# A helical minibinder against a plasmid maintenance system killer protein

The target, a plasmid maintenance system killer protein from the Parcubacteria group: MEISFKNEKLKKLCEDYHDLSREYGNKQAEKIMQRIRELQAFENLYDASKLPQLKLHPLKGNYSGCFAVNLIQPYRMIFEPLNGAVADYTTITKIKIIEPRTDYH

The starting binder, 76 residues long: NVEEIIAEFVAFADEEGDSDFATFIKIALKYLRKIKRNSSSGGDSERDRRFLERLLEILDYYLSRLRRRARRRSSQ

Predicted complex (target, then binder):
């Protein structure tokens, strides 16, 4: 999928392992970069959802319209679709990362 | 030779306890078997082959990381 970031600062952070490690620690930084690569590799969100380790699921409340994938517990990565319909994951081919790592729920 | 790479990778992943790698292997094998089962059907096989190719790209990324960790442990 096509991956963008909430802002340029976040994009630069996620592109540099050393900066990401300094922010979140080595293990979470490795997992964050792995999740980004996994999301990039697949053509749409439906194909990405076939990876059970992601625990891909839609969010509610303040993040309604967004999705989460698991990092190392209890942390999640949050992103929003830029195209398609939330009810049809095969139509989602572009996403924007909102939170590279957060303790949601 | 994919089998040799997979066997080598399984040995390293077991030492590291990486459950994500084990999951990738299981999914890749599932789709390889599905493609073989449906080889006479055609169309669905192409989508499954593309998905498997994406899985193998991710596995190659994992292999590179595990090989670097193994080299660090065996170096001084």
């Amino acid at each position: 999928m096509e991956i963008s970031f909430k802002n340029e600062k976040l994009k630069k952070l996620c592109e540099d392992y050393h900066d990401l490690s300094r922010e979140y620690g080595n293990k979470q930084a490795e997992k964050i970069m792995q999740r980004i690569r996994e999301l990039q590799a697949f053509e749409n969100l439906y194909d990405a959802s076939k990876l059970p380790q992601l625990k891909l699921h839609p969010l509610k409340g303040n993040y309604s319209g967004c999705f989460a994938v698991n990092l190392i517990q209890p942390y999640r990565m949050i992103f929003e679709p830029l195209n398609g319909a939330v009810a049809d994951y095969t139509t989602i081919t572009k996403i924007k990362i909102i939170e590279p790592r957060t303790d949601y729920h | 030779n994919v089998e040799e790479i997979i066997a080598e990778f399984v040995a390293f992943a077991d030492e590291e306890g990486d459950s994500d790698f084990a999951t990738f292997i299981k999914i890749a094998l599932k789709y390889l078997r599905k493609i073989k089962r449906n080889s006479s059907s055609g169309g669905d096989s192409e989508r499954d082959r593309r998905f498997l190719e994406r899985l193998l790209e991710i596995l190659d990324y994992y292999l590179s990381r595990l090989r670097r960790r193994a080299r660090r442990r065996s170096s001084q």

The site has a hydrophobic centre formed by the target's A41, F42, L51 and P52. On one side lies a polar face of E30, K31, Q34, R35, R37 and E38, with Q53 nearby; on the other is a charged rim of E43, D47 and K50.

The binder meets this surface with two helices. Helix 2 sets D20 against the polar face and T23, F24 and I27 against target L51 and P52. Helix 3 surrounds target F42 with F51, R54, L55 and I58, then reaches the polar face with Y61, Y62 and R65.

Every structure here is predicted, and every binding outcome is inferred from those structures without measurement. Each design is made from, and compared with, the template, meaning the best design so far.

## The hydrophobic centre and its borders

I27L+I58V+R67I outperforms the start in silico and becomes the template. Binder L27 keeps the contact with target L51 but leaves P52, while the smaller V58 stays against target E38 and F42 and gives up A41. Position 67 makes no lasting contact with either side chain. Binder Y62 gains a hydrogen bond to target Q53, so the helices may sit a little differently, though no single mutation can take the credit.

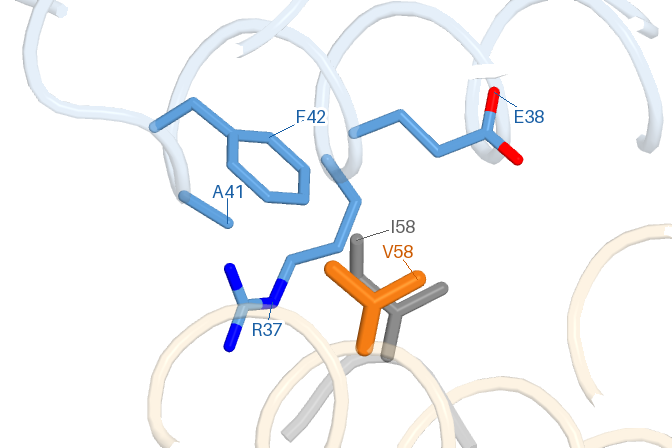
I58V beside target R37, E38, A41 and F42, with the old side chain gray, the new one orange and target residues blue. Dashes in these pictures mark polar contacts in a single prediction; some don't hold up in repeat predictions, and the text doesn't count them.

With L27G+F51L, predicted binding is reduced. Glycine at binder position 27 loses target L51 and only grazes P52. Leucine at position 51 still meets target F42 and D47 but falls short of K50. Both mutations remove nonpolar surface, and glycine also tends to loosen a helix, so either could be responsible.

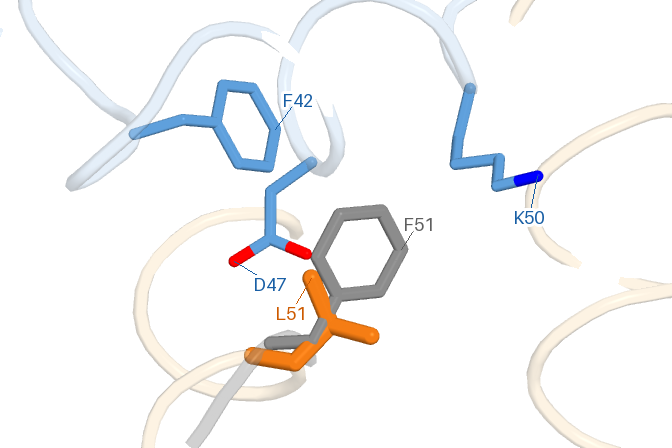
F51L with target F42, D47 and K50.

F24S+Y62L improves predicted binding and is carried forward. Where binder F24 lay against target L51, serine hydrogen-bonds to Q53. Binder L62 still rests on target Q34, without the tyrosine's hydrogen bonds to Q34, E38 and Q53, and binder Y31 gains a hydrogen bond to target K50. Serine may be taking over as the partner of Q53, leaving both aromatic rings dispensable.

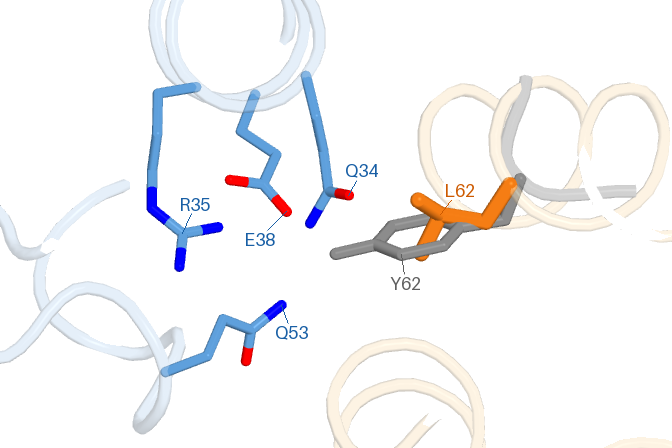
Y62L with target Q34, R35, E38 and Q53.

L55F+Y61I underperforms the template by a wide margin in silico. Binder F55 reaches target L51 as well as F42, but binder L27 loses its own contact with L51, which suggests crowding. Isoleucine at position 61 keeps target R37 and drops Q34, whereas the tyrosine ring covered both.

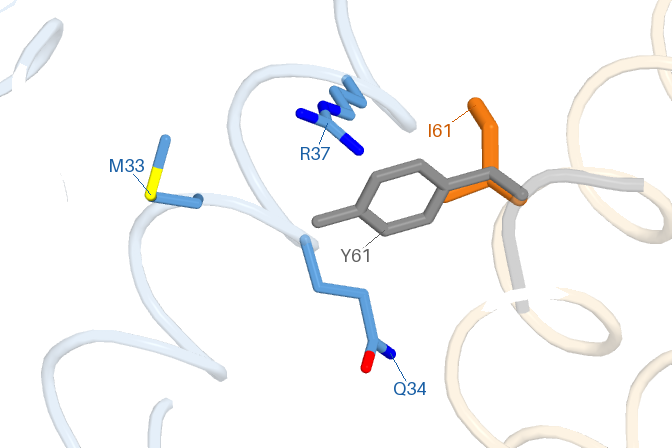
Y61I with target M33, Q34 and R37.

## The polar face

For D20W+L27E+F51Q, predicted binding is greatly reduced, and the binder docks differently. In the template, binder D20 forms salt bridges with target K31 and R35 and a hydrogen bond to Q34. Tryptophan instead lies against target R37, E38 and A41, while the new E27 leaves target L51 to pair with K31 and R35. Binder Q51 retains none of the phenylalanine's contacts. The basic pair seems to attract a carboxylate even at the expense of the hydrophobic fit.

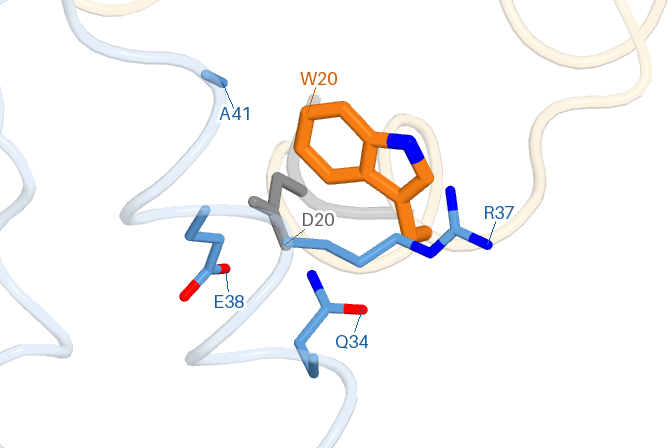
D20W with target Q34, R37, E38 and A41, the old binder laid onto the new pose.

D20S+S24Q also underperforms heavily in silico. The binder cannot be placed reliably, so there are no new contacts to read. Serine lacks the charge that paired with target K31 and R35, and glutamine may be too long to reproduce the bond from binder S24 to target Q53.

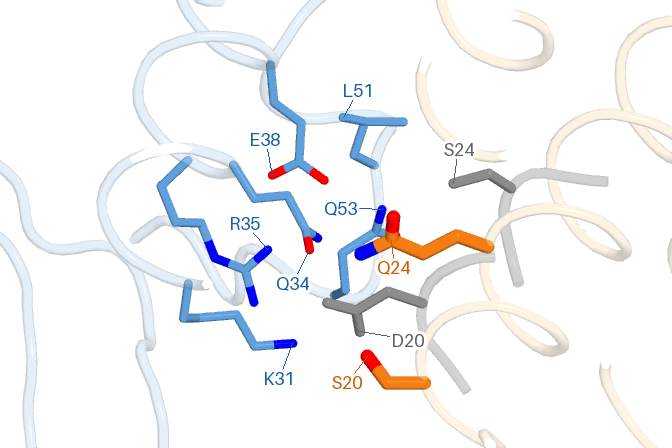
D20S+S24Q laid onto the earlier pose, with target K31, Q34, R35, E38, L51 and Q53.

R65K+S75A leaves predicted binding essentially unchanged, and the template stays. Binder R65 hydrogen-bonds to target Q34 and the backbone of E30, but sits near the like charge of K31. Lysine keeps only the Q34 bond, perhaps balancing lost contact against less repulsion. Position 75 does not engage the target.

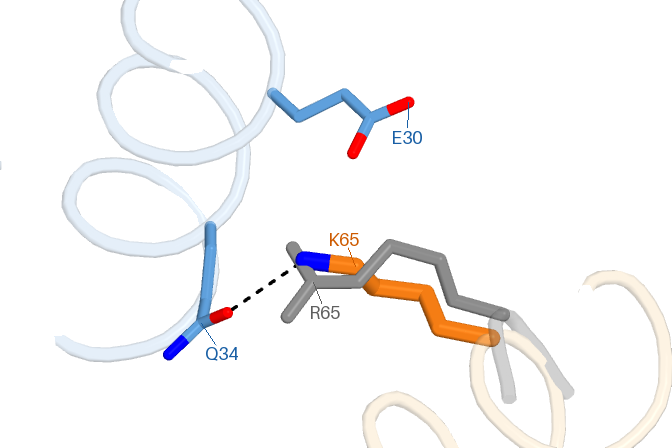
R65K with target E30 and Q34.

K30E+R33Q+R65K performs about as well as the template in silico and is not kept. Binder K65 again holds only target Q34. Binder positions 30 and 33 lie outside the interface, which probably explains why even a charge reversal is tolerated.

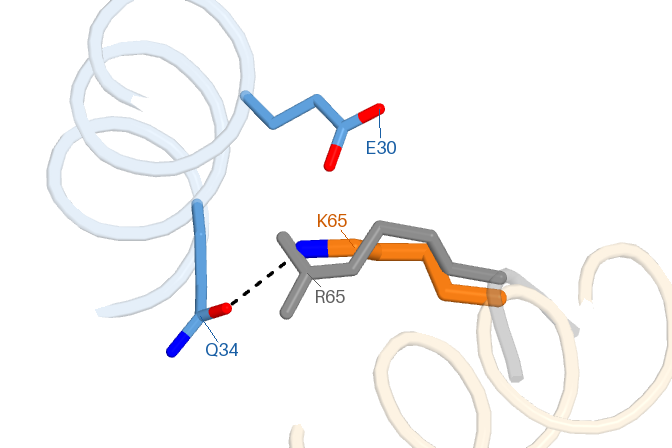
R65K beside target E30 and Q34.

Predicted binding is reduced with D20Q+R50K+R69K. Binder K50 preserves the salt bridge to target E43, and position 69 loses only a glancing contact with target E30. Binder Q20 still reaches target K31, Q34 and R35, but through neutral hydrogen bonds. The missing negative charge is the likeliest cause, although it is not tested alone.

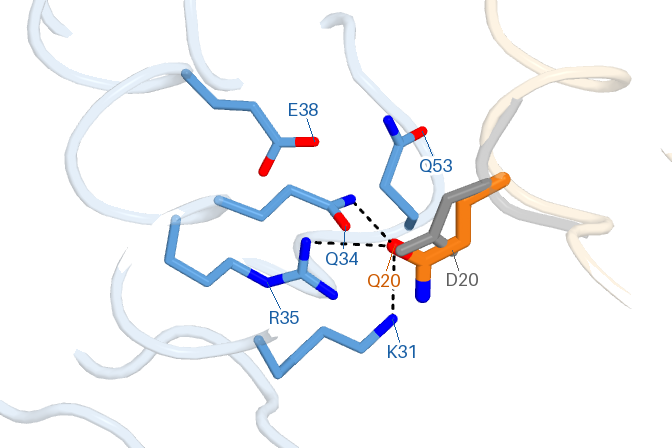
D20Q with target K31, Q34, R35, E38 and Q53.

S40G+R65K+A70V makes no appreciable difference to predicted binding and is set aside. Binder positions 40 and 70 have no stable partner, and K65 once more keeps its hydrogen bond to target Q34. Either long basic side chain appears adequate here.

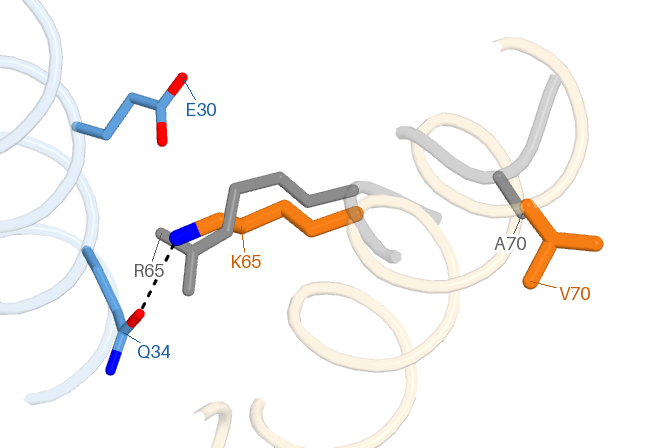
R65K+A70V, with target E30 and Q34.

D20T+F51Q sharply reduces predicted binding. No dependable docking emerges, so the explanation rests on what is removed: the carboxylate facing target K31 and R35, and the ring lying across target F42, D47 and K50. Two separate attachment points are probably weakened together.

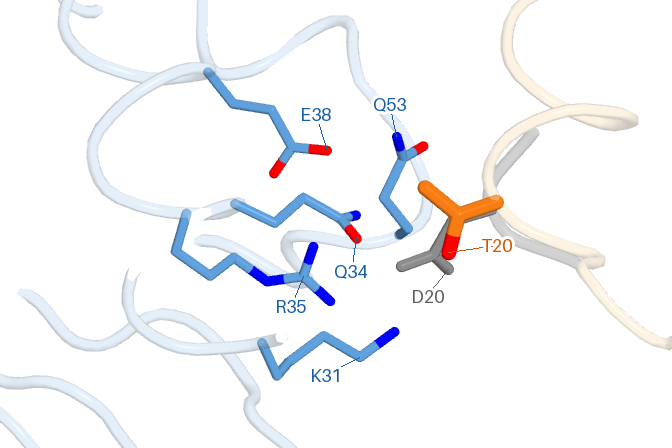
D20T laid onto the earlier pose, with target K31, Q34, R35, E38 and Q53.

## The edge at target P52 and the surrounding scaffold

F9L+V10L+T23D outperforms the template in silico and replaces it. Positions 9 and 10 are on binder helix 1, outside the interface, and D23 leans on target P52 as threonine did, with no new salt bridge. Binder L27 gains contact with target K50. Repacking within the binder could be adjusting helix 2, but the contributions cannot be separated.

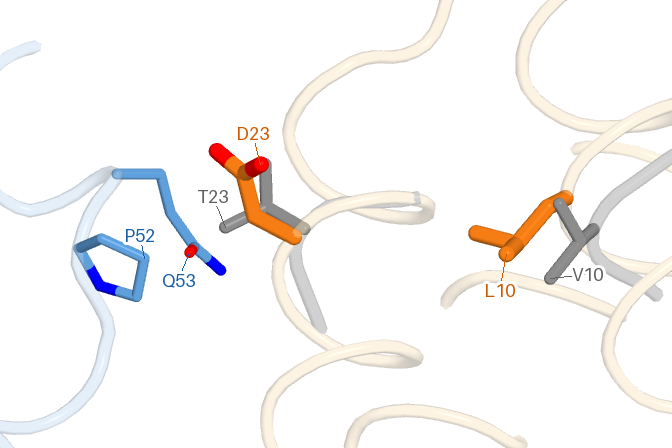
T23D+V10L, with target P52 and Q53.

With A70V+S74A, predicted binding is improved, and both mutations are kept. They sit near the end of helix 3 and neither engages the target, so their own contacts do not explain the gain. Elsewhere, binder R54 gains a salt bridge to target E43, while R65 loses its bond to the backbone of target E30. Alanine's greater helix propensity relative to serine may contribute.

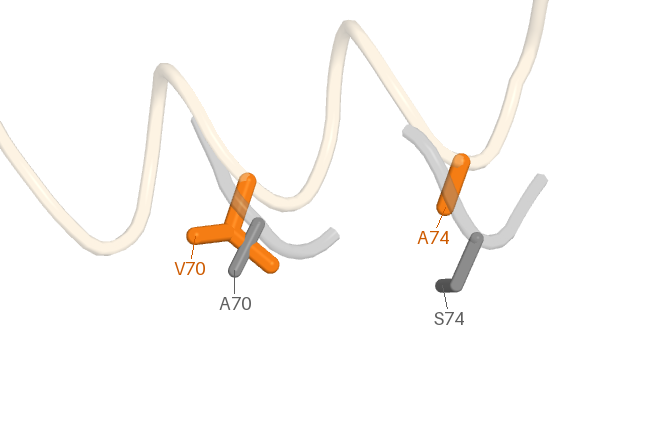
A70V+S74A, with no target residue close enough to draw.

I5T+K30E leaves predicted binding about the same, so the template stands. Neither binder position, on helices 1 and 2 respectively, holds a contact with the target before or after.

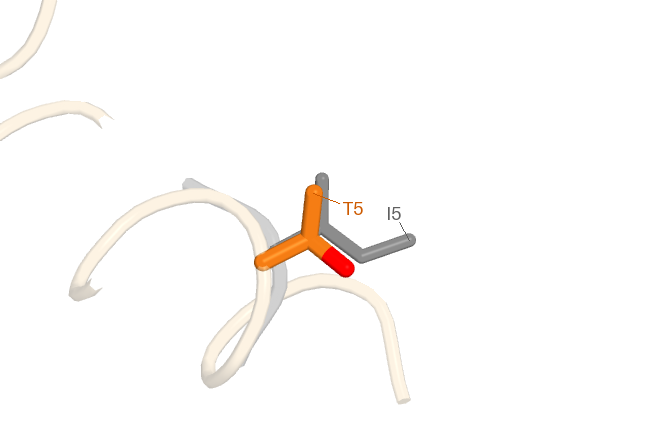
I5T, with no target residue close enough to draw.

## Around target F42 and R37

F51W+E57K underperforms in silico. Tryptophan keeps target F42, D47 and K50 and even adds a hydrogen bond to the D47 backbone. However, binder D23 loses target P52, L27 loses target K50, and R65 trades its current salt bridge with target E30 for hydrogen bonds. The larger ring may displace its neighbours. Binder K57 also puts a positive charge where glutamate brushed target R37, which could add to the cost.

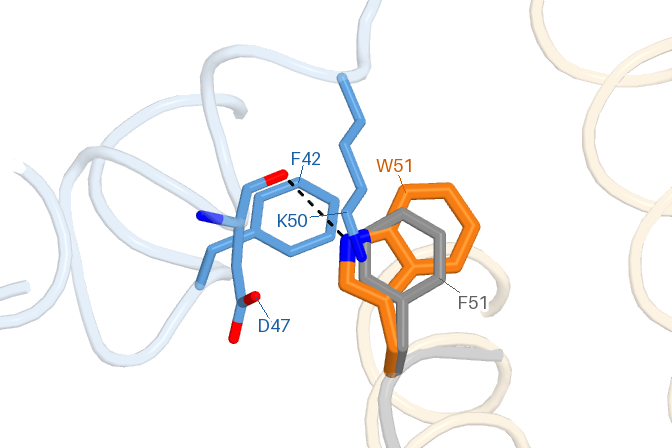
F51W with target F42, D47 and K50.

S24N+Y61T brings a large reduction in predicted binding. Binder N24 keeps the hydrogen bond to target Q53. Binder T61 touches and hydrogen-bonds to target R37 but no longer covers Q34; the L27 contact with target K50 and the R65 salt bridge to target E30 also disappear. As with Y61I, a short branched side chain seems a poor substitute for the ring, though each comes with a second mutation.

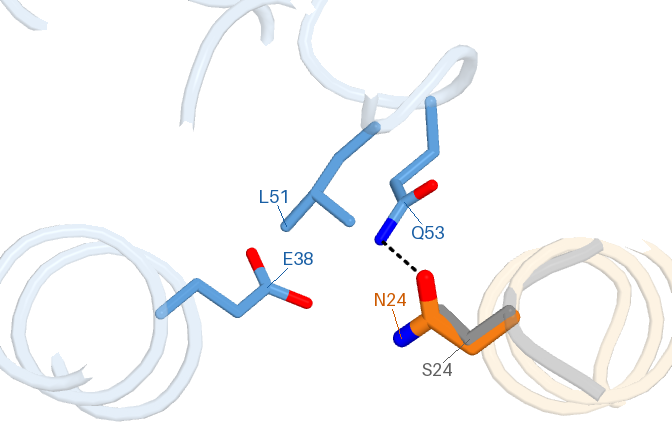
S24N with target E38, L51 and Q53.

L27V+R54K roughly matches the template in silico and is not adopted. Binder V27 leaves target L51 and only skims K50 and P52, while binder Y31 settles against K50, possibly compensating. Binder K54 still lies along target A41 and F42 but loses the E43 salt bridge, suggesting that the aliphatic stem matters more here than the ion pair.

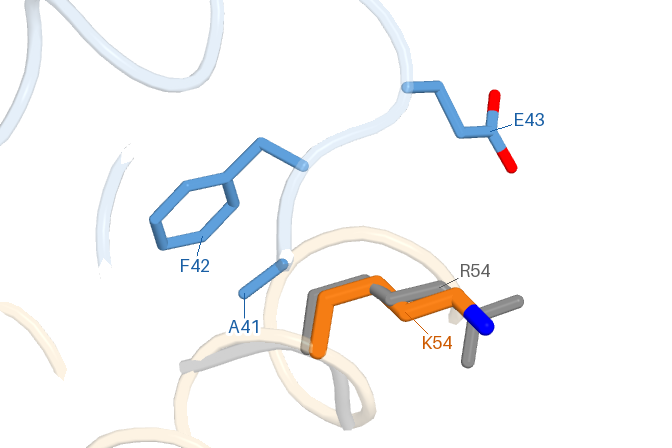
R54K with target A41, F42 and E43.

Predicted binding is greatly reduced by L55Y+E57N. Like phenylalanine before it, tyrosine at binder position 55 spans target F42 and L51 while other contacts give way: binder D23 loses target P52, and R54 shifts from target A41 toward E43. This again suggests too much bulk at the centre. Binder N57 gives up only a faint contact with target R37.

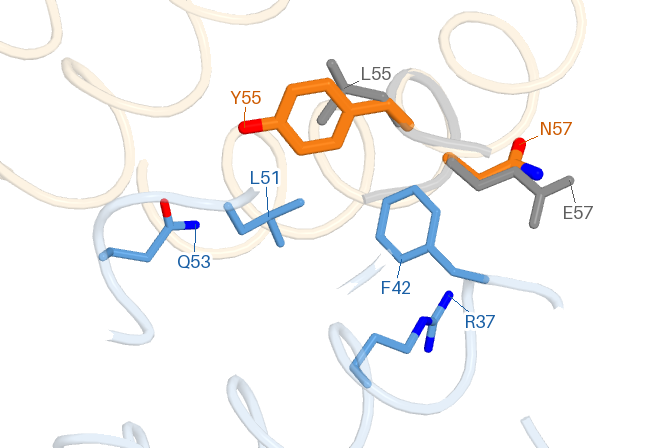
L55Y+E57N with target R37, F42, L51 and Q53.

N38L+D48L+E57I underperforms severely in silico, and the binder adopts another pose. Position 57, previously at the margin near target R37, now sits against target E38, F42 and L51, while binder positions 38 and 48 remain out of contact. The added hydrophobic surface may offer a competing docking face or disturb the bundle.

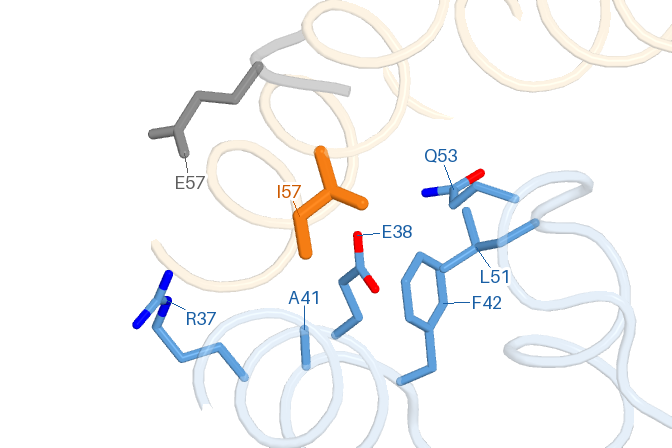
E57I with target R37, E38, A41, F42, L51 and Q53, the old binder laid onto the new pose.

## The whole interface

The best design is the template reached with A70V+S74A, which carries F9L+V10L+T23D+F24S+I27L+I58V+Y62L+R67I+A70V+S74A in all. It far outperforms the start in silico, and its interface is predicted with confidence.

Its sequence: NVEEIIAELLAFADEEGDSDFADSIKLALKYLRKIKRNSSSGGDSERDRRFLERLLEVLDYLLSRLIRRVRRRASQ

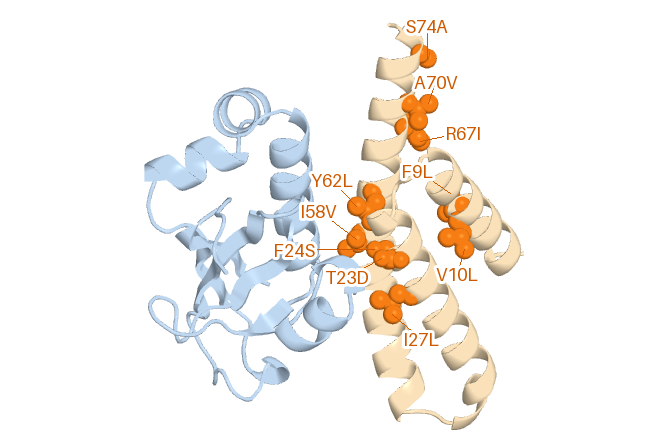
The final complex, with the target pale blue, the binder pale orange and side chains that differ from the start as orange spheres.

The predictions favor a closely fitted hydrophobic centre with complementary charges on either side. On the polar face, they favor aspartate at binder position 20, paired with target K31 and R35. Every design replacing it underperforms in silico, though always alongside other mutations. Tyrosine is preferred at position 61, across target Q34 and R37, and serine at 24, bonded to target Q53, works well together with leucine at 62.

Around target F42, the favored binder residues are F51, L55 and V58, with the long stem of arginine or lysine at 54 and an aliphatic residue at 27 near target K50 and L51. At the ends of the site, basic residues suit the target's acids: binder R50 and R54 meet target E43, and R65, R69 and R72 meet target E30, with lysine tolerated at 65.

The predictions argue against neutralizing binder position 20, putting aromatics at 55, shortening 61, or exchanging F51 for a smaller, larger or polar side chain. They also caution against an acid at 27 or a hydrophobic residue at 57, each of which accompanies a different pose and much weaker predicted binding.